# Tuning a minibinder against HypA

A histidine sits just behind the opening methionine of HypA, a hydrogenase maturation factor, here from a Thermoplasmata archaeon. It marks one end of a site made of helical surfaces and an exposed strand edge. Our 88-residue minibinder pairs its strands with that edge and lays two helices against the target's helices.

Target sequence: MHELSVMSQVADSIIRLAKERQAIKVEKVHIQVGDLTFLVADQLQFAWEIYTKDLGPPLEGAVLTLESIQARGSCPVCTYSGPLKVVEFPESHFSTPVLDCPECGEVVEVTEGRDLIIRDIQLQVPDVEGVTENG

Starting binder: QRLKRIQLRLNYRFRKGKGNREEFQKRNRRIIASFQKEAEKALKNGDYKEAEKYRRRIEFMREEMKYKYFWEPEKPPSEVDIQERIIQ

Folding the sequences together gives this model.
């Protein structure tokens, strides 16, 4: 499980983006979580709460929304483009995508679902560029 | 004060990389120490639910700190295409 390490890096990126824009506060963050990341949404939320409490402004109280993204692939042979299944192997405690094209049986290329992705950030910013944040 | 919306695609992928592991560990040790103090304070005040909250956080963080591999961004935030606009 790597939820804490990815959210640490996510938090650093959001703080950097917010500071570059002289943000007073981060209001909302929207993150897409690919099925092939195997990240657990509740654990991501738990990690987020830990880091937003520690880092304080501008992140304090920021709302995180998570969206699951289905694993997808494309077949170079038959032009299939669509979802992939994930199979667990209980004895090995291992999961893997089924890479066989459902139309022709050839190996597909994974096109979506491997990443965690920051998509949307809402910031509270000052009213006028260059004005101090004494508002 | 205004609301600004930033739309982007900043991807993080699991990789066998070092990342900034030492800073990650240092940050988490500091947070754990802080949570330990908060748990002790809560116990002195008889606030057992509050103390349990901090204990759960510490346990979670310690388990997560055992991992060797890190998530890495595919490119720095400064190189990501960003759409920005003011909203209400």

Every structure and binding outcome here is computed, and none comes from an assay. Each design makes one or two swaps in the parent, the best binder so far.

1. Suppose E74->H/E84->Y were present. Would the binder be a poorer one? No, it is predicted to be about as good. In a binder loop, H74 removes a negative charge near the target's D115, while on the last strand Y84 gives up a salt bridge to the target's R21. These effects may cancel, though the pose also shifts. The parent stays.

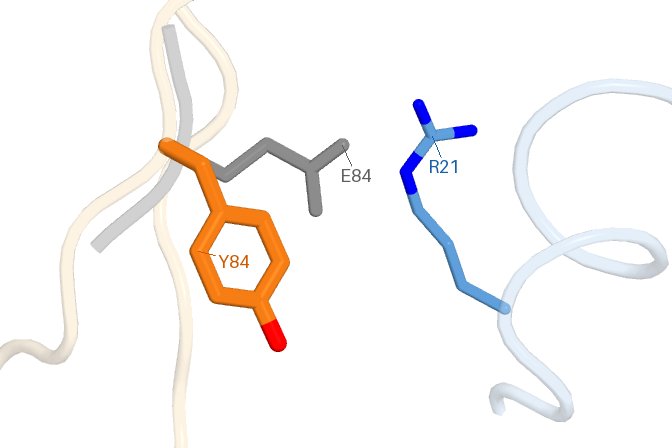
E84->Y beside target R21, with the old side chain gray, the new one orange and target residues blue. Only one of the repeated predictions is pictured each time, with dashes for its possible hydrogen bonds; the text counts only contacts that most of the models share.

2. Does N28->H/E64->D improve binding? No, predicted binding is neither better nor worse. On the binder's first helix, H28 loses a hydrogen bond to target Y51. On the second, the shorter D64 loses hydrogen bonds to the backbone of target E3 and L4, but also escapes E3's like charge. The binder settles differently, and neither swap is kept.

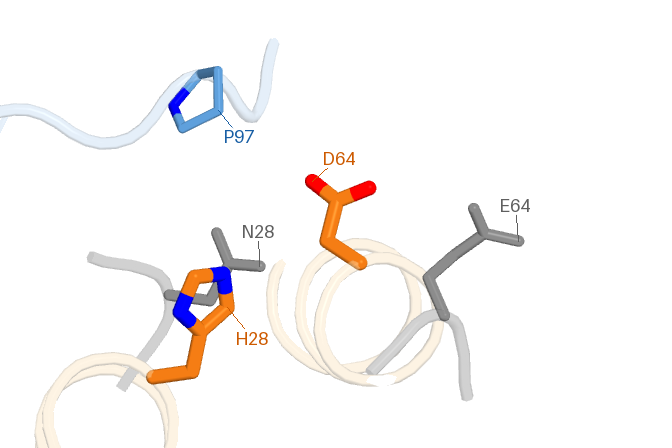
E64->D and N28->H with target P97, the old binder overlaid on the new pose.

3. Is K4->L predicted to be the better binder? No, it comes out comparable. This first-strand position keeps its backbone pairing with target L123 and its contact with V125, and leucine adds packing against target R21 and L123. The extra contact brings no clear benefit, so K4 stays.

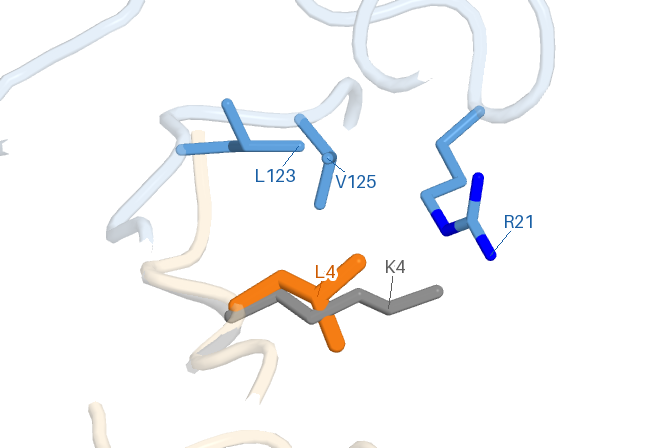
K4->L with target R21, L123 and V125.

4. Suppose we make L8->D/Y12->M. Would binding suffer? No, it is modelled as about the same. On the binder's strands, D8 trades hydrophobic packing for a salt bridge to target R21, and M12 loses tyrosine's contacts with target V6, Q9, V10 and S13. Both find backbone partners two residues further along the target strand, which may compensate. The parent is unchanged.

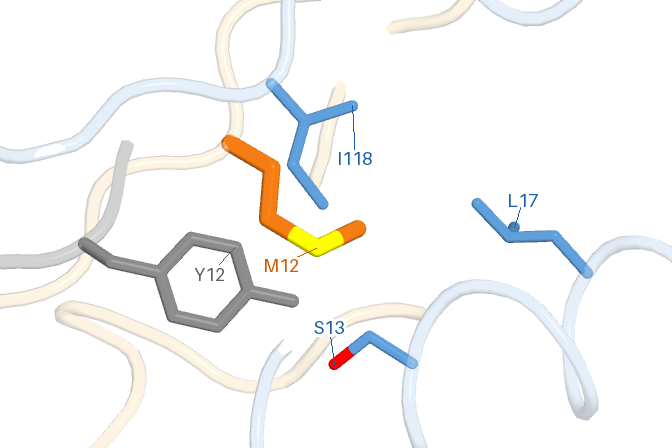
Y12->M with target S13, L17 and I118, the old binder overlaid on the new pose.

5. Does L10->M represent an improvement? Yes, a predicted improvement. In the loop between the binder's first two strands, leucine rests on target I118. The longer, flexible methionine also reaches target L17 and I121, and probably fills this hydrophobic seam better. Its backbone now pairs with target R119, and the neighbouring strand slides, moving binder K4 from target L123 to V125. This design becomes the parent.

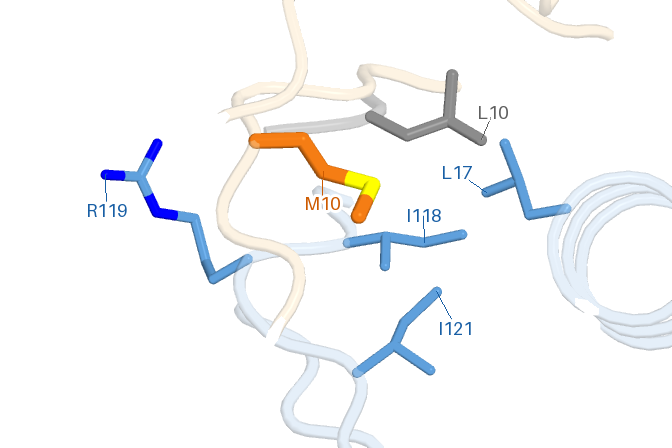
L10->M with target L17, I118, R119 and I121, the old binder overlaid on the new pose.

6. Is M10->Y/R56->L the better binder? No, it is predicted comparable. Tyrosine keeps contact with target L17 and I118, loses I121 and adds a hydrogen bond to R16, so the seam seems to accept a ring. Binder position 56, on the second helix, only grazes target F46 with either side chain. Neither swap carries forward.

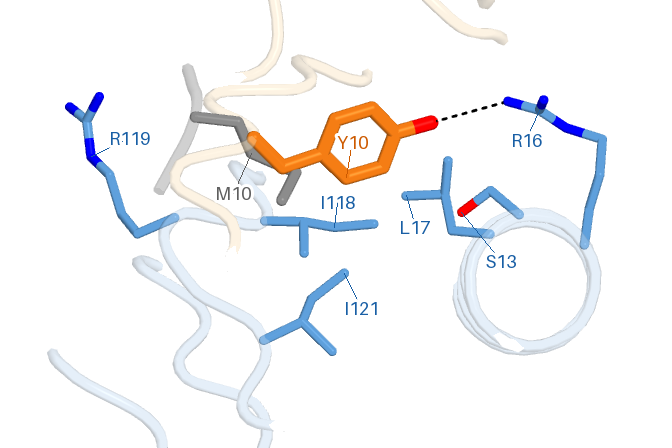
M10->Y with target R16, L17, I118 and I121.

7. Suppose N11->Q/I31->H were present. Would the binder be weaker? No, it is expected to bind about as well. Loop residue Q11 leans on target R119 where asparagine makes a hydrogen bond. On the first helix, H31 stays against target Y51 and exchanges D54 for L55, while binder R30 loses its salt bridge to target D54. The rearrangement appears tolerated, and the parent stays.

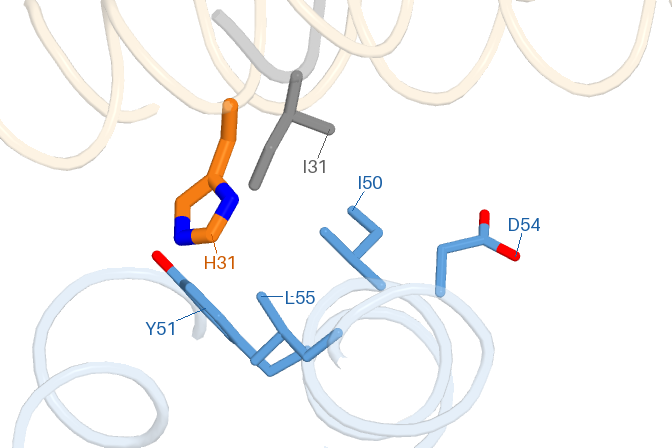
I31->H with target I50, Y51, D54 and L55.

8. Does E64->Q improve binding? Yes, the prediction improves. Glutamate hydrogen-bonds to the backbone of target E3 and L4, at the start of a helix, but puts a negative charge beside E3. Glutamine keeps those bonds and adds others to target H2 and E3. Offering the same reach without the repulsion is the likely advantage, and Q64 joins the parent.

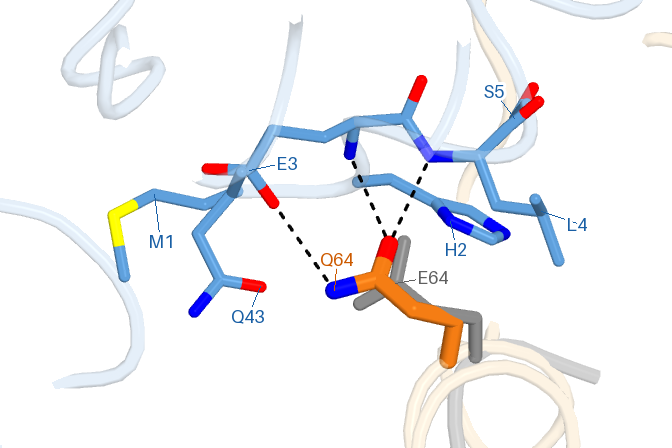
E64->Q with target M1, H2, E3 and L4.

9. Is Y12->H/Y69->V predicted to be the better binder? Yes, it is. H12 preserves the hydrogen bond to target S13 and the pairing with I118 using a smaller ring. In a binder loop, V69 gives up packing on target M1 and H2 and bonds to H2 through its backbone. Binder P77 also settles against target S13 and L17, which may help. Neither swap can be credited alone, and both carry forward.

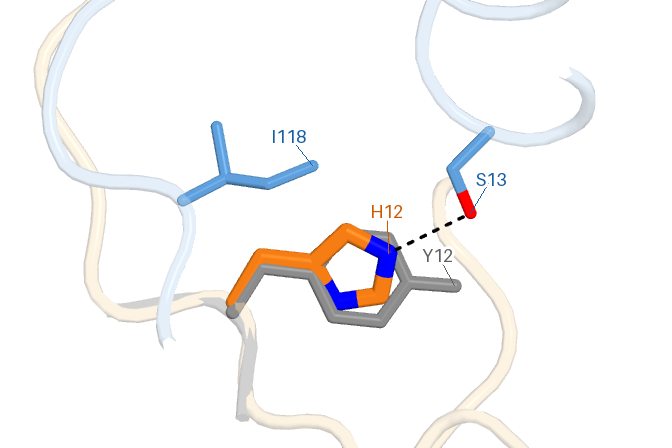
Y12->H with target S13 and I118.

10. Suppose F24->R were present. Would the binder be a poorer one? Yes, it is predicted to be poorer. From the first helix, phenylalanine covers target L4, S5 and S8. Arginine touches only target Q9, and binder R27 loses its hydrogen bond to target S8. A flexible, charged side chain seems a poor substitute for a flat ring on this patch, so F24 stays.

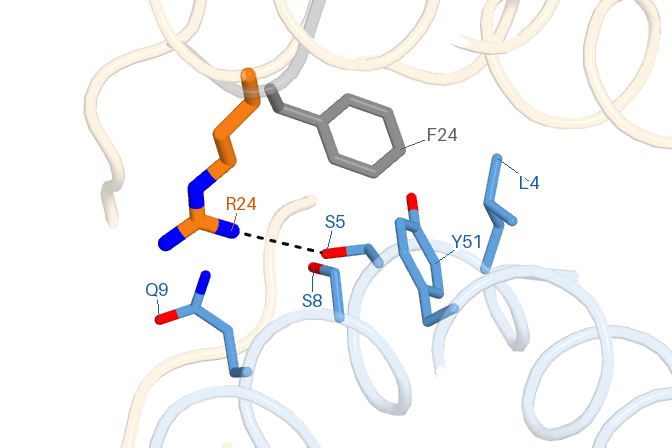
F24->R with target L4, S5, S8 and Q9.

11. Does I31->A/Y67->F represent an improvement? No, a predicted regression. Isoleucine fits against target Y51 and D54, whereas alanine hardly reaches D54. In the loop, F67 lies on target M1 and H2 just as tyrosine does. Lost bulk at position 31 is the likelier cause, though the swaps are not tested separately. Both are dropped.

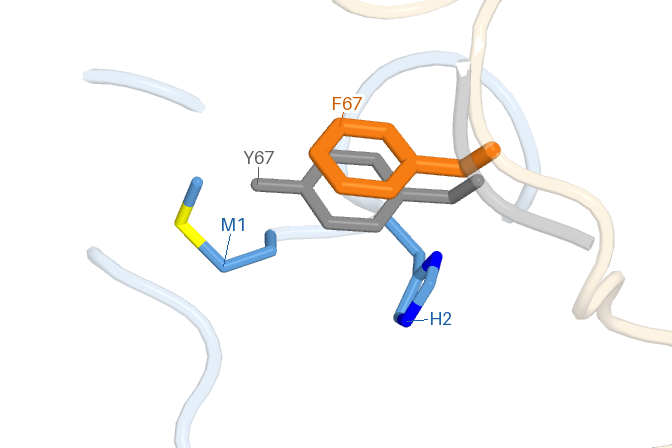
Y67->F with target M1 and H2.

12. Is M10->D/F60->L the better binder? No, it is predicted to be far worse. Aspartate brings a charge to the hydrophobic seam and loses target L17 and I121. On the second helix, F60 spans target L4, Q43, F46, A47 and I50, of which leucine retains only F46. Thinning the packing in both regions probably explains the large drop, with each swap's share unknown. The parent stays.

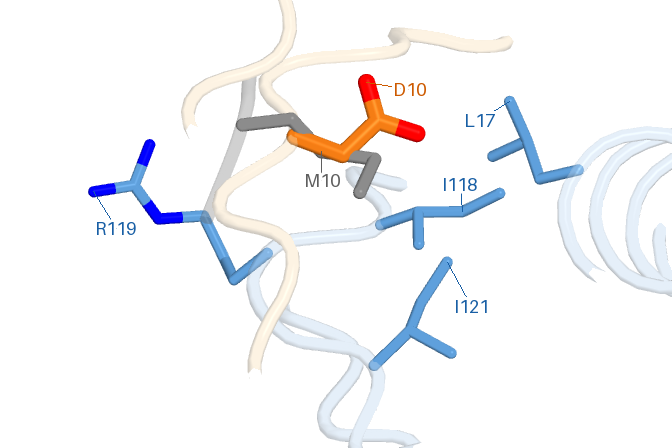
M10->D with target L17, I118, R119 and I121.

13. Suppose we make Q7->E. Would binding suffer? No, computed binding is about as good as before. On the first strand, glutamine hydrogen-bonds to target D120, and glutamate replaces that bond with a nearby like charge. Binder Q64 gains a hydrogen bond to target Q43, but the contacts do not clearly explain the tolerance. Q7 is retained.

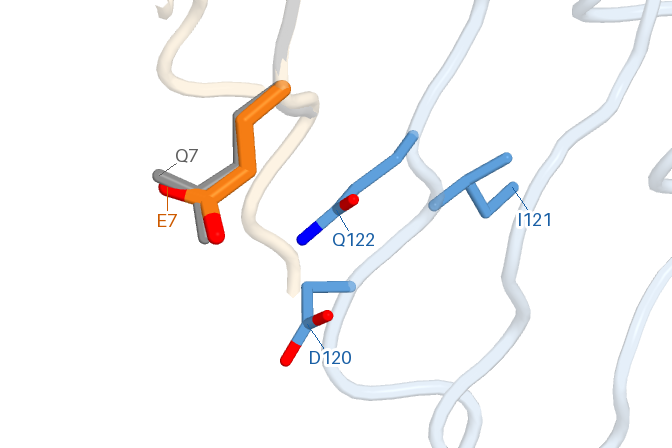
Q7->E with target D120, I121 and Q122.

14. Does L8->W improve binding? No, the prediction is neither better nor worse. Tryptophan keeps this strand position's contacts with target R21 and L123 and spreads onto L17 and I121. Binder M10 loses target L17 at the same time, so the large ring may simply take over its neighbour's surface. The parent keeps L8.

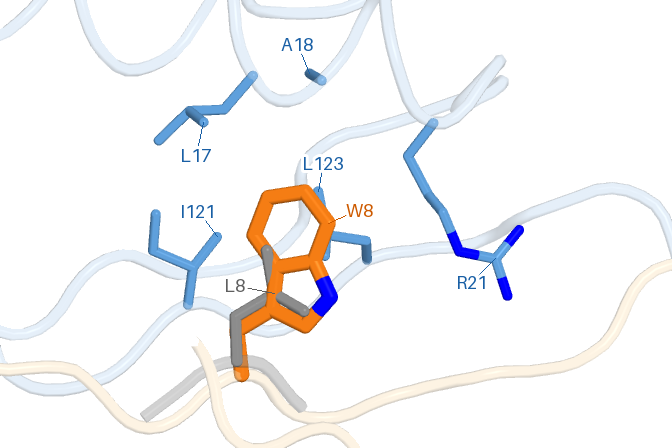
L8->W with target L17, R21, I121 and L123.

15. Is F14->V predicted to be the better binder? No, it is comparable. On the second strand, valine loses the ring's contacts with target Q9, V10 and I118 but retains packing and backbone pairing with L116. That pairing may matter more here than side-chain size. The swap is not kept.

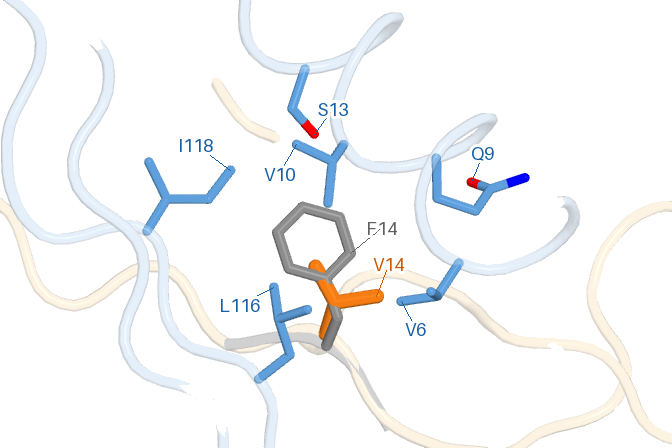
F14->V with target Q9, V10, L116 and I118.

16. Suppose M61->Y/I82->E were present. Would the binder be weaker? Yes, much weaker in the prediction. On the second helix, methionine nestles against target L4 and I50, while the bulkier, stiffer tyrosine finds no lasting contact. In a loop, E82 trades target L17 for a salt bridge to R21, close to the like charge of E20. Lost hydrophobic packing is a plausible cause, and either swap could contribute. Both are dropped.

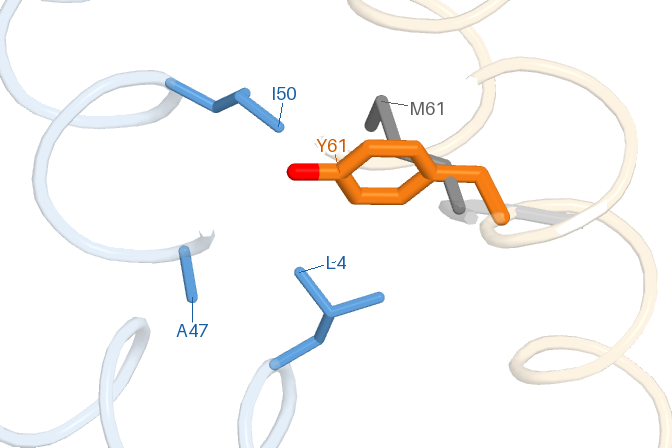
M61->Y with target L4, A47 and I50.

17. Does L3->N represent an improvement? No, modelled binding is essentially unchanged. At the start of the binder's first strand, both side chains rest against target I24, which suggests that this position does not need to be hydrophobic. The parent stays.

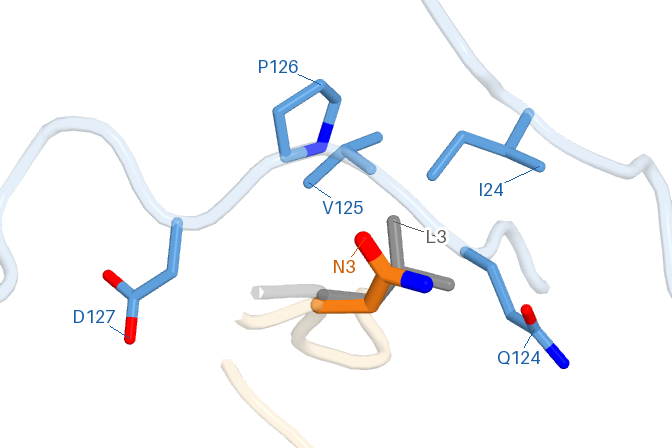
L3->N with target I24, Q124 and V125.

18. Is Q64->V the better binder? No, it is predicted worse. Valine touches target M1 and L4, but its side chain cannot make glutamine's hydrogen bonds to target E3 and the nearby backbone. Binder F60 also loses target Q43 and A47. Removing the charge is apparently only useful alongside polar reach, and Q64 stays.

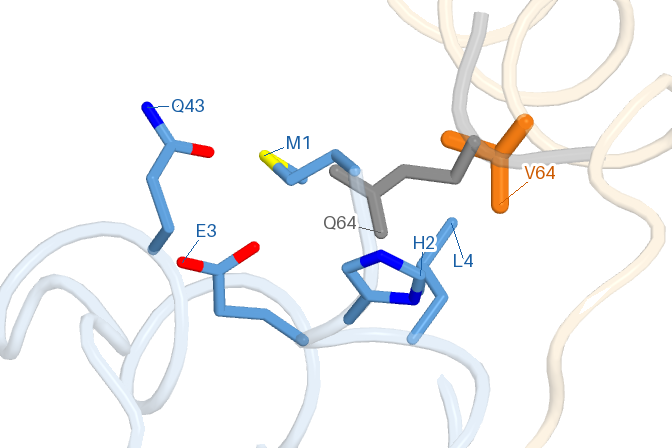
Q64->V with target M1, E3, L4 and Q43.

The best binder overall is design 9, which carries L10->M/Y12->H/E64->Q/Y69->V. It is predicted to bind far better than the starting design, and its interface is modelled with confidence.

Final binder: QRLKRIQLRMNHRFRKGKGNREEFQKRNRRIIASFQKEAEKALKNGDYKEAEKYRRRIEFMREQMKYKVFWEPEKPPSEVDIQERIIQ

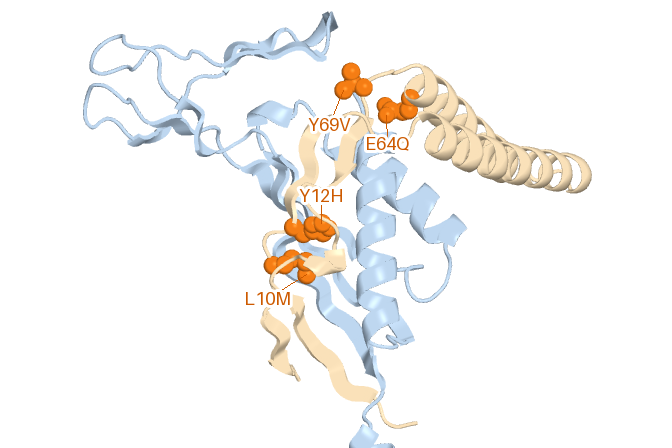
The final complex, with the target pale blue, the binder pale orange and the side chains that differ from the start as orange spheres.

So what does HypA want from a binder? Along the target's strand edge, from L116 to V125, the predictions favor backbone pairing backed by a long, largely hydrophobic side chain at binder position 10 that reaches target L17 and I118. Methionine serves, and tyrosine appears acceptable. Binder positions 3, 4, 7, 8 and 14 are more forgiving, and extra packing at 4 or 8 brings no clear gain. Binder H12 and V69 are favored as a pair.

On the target's helices, the predictions favor hydrophobic cover around L4, F46, I50 and Y51, supplied by the binder's aromatic F24 and F60 and its aliphatic I31 and M61. The case for F24 rests on a single swap, while the others are inferred from paired swaps. Beside target E3, binder position 64 does best with glutamine, which is neutral and long enough to hydrogen-bond to the start of the helix.

The changes to avoid, by these predictions, are a charge in place of binder F24 and a short nonpolar residue at 64. The paired swaps also caution against acids at 10 or 82, smaller side chains at 31 or 60, and a bulky ring at 61.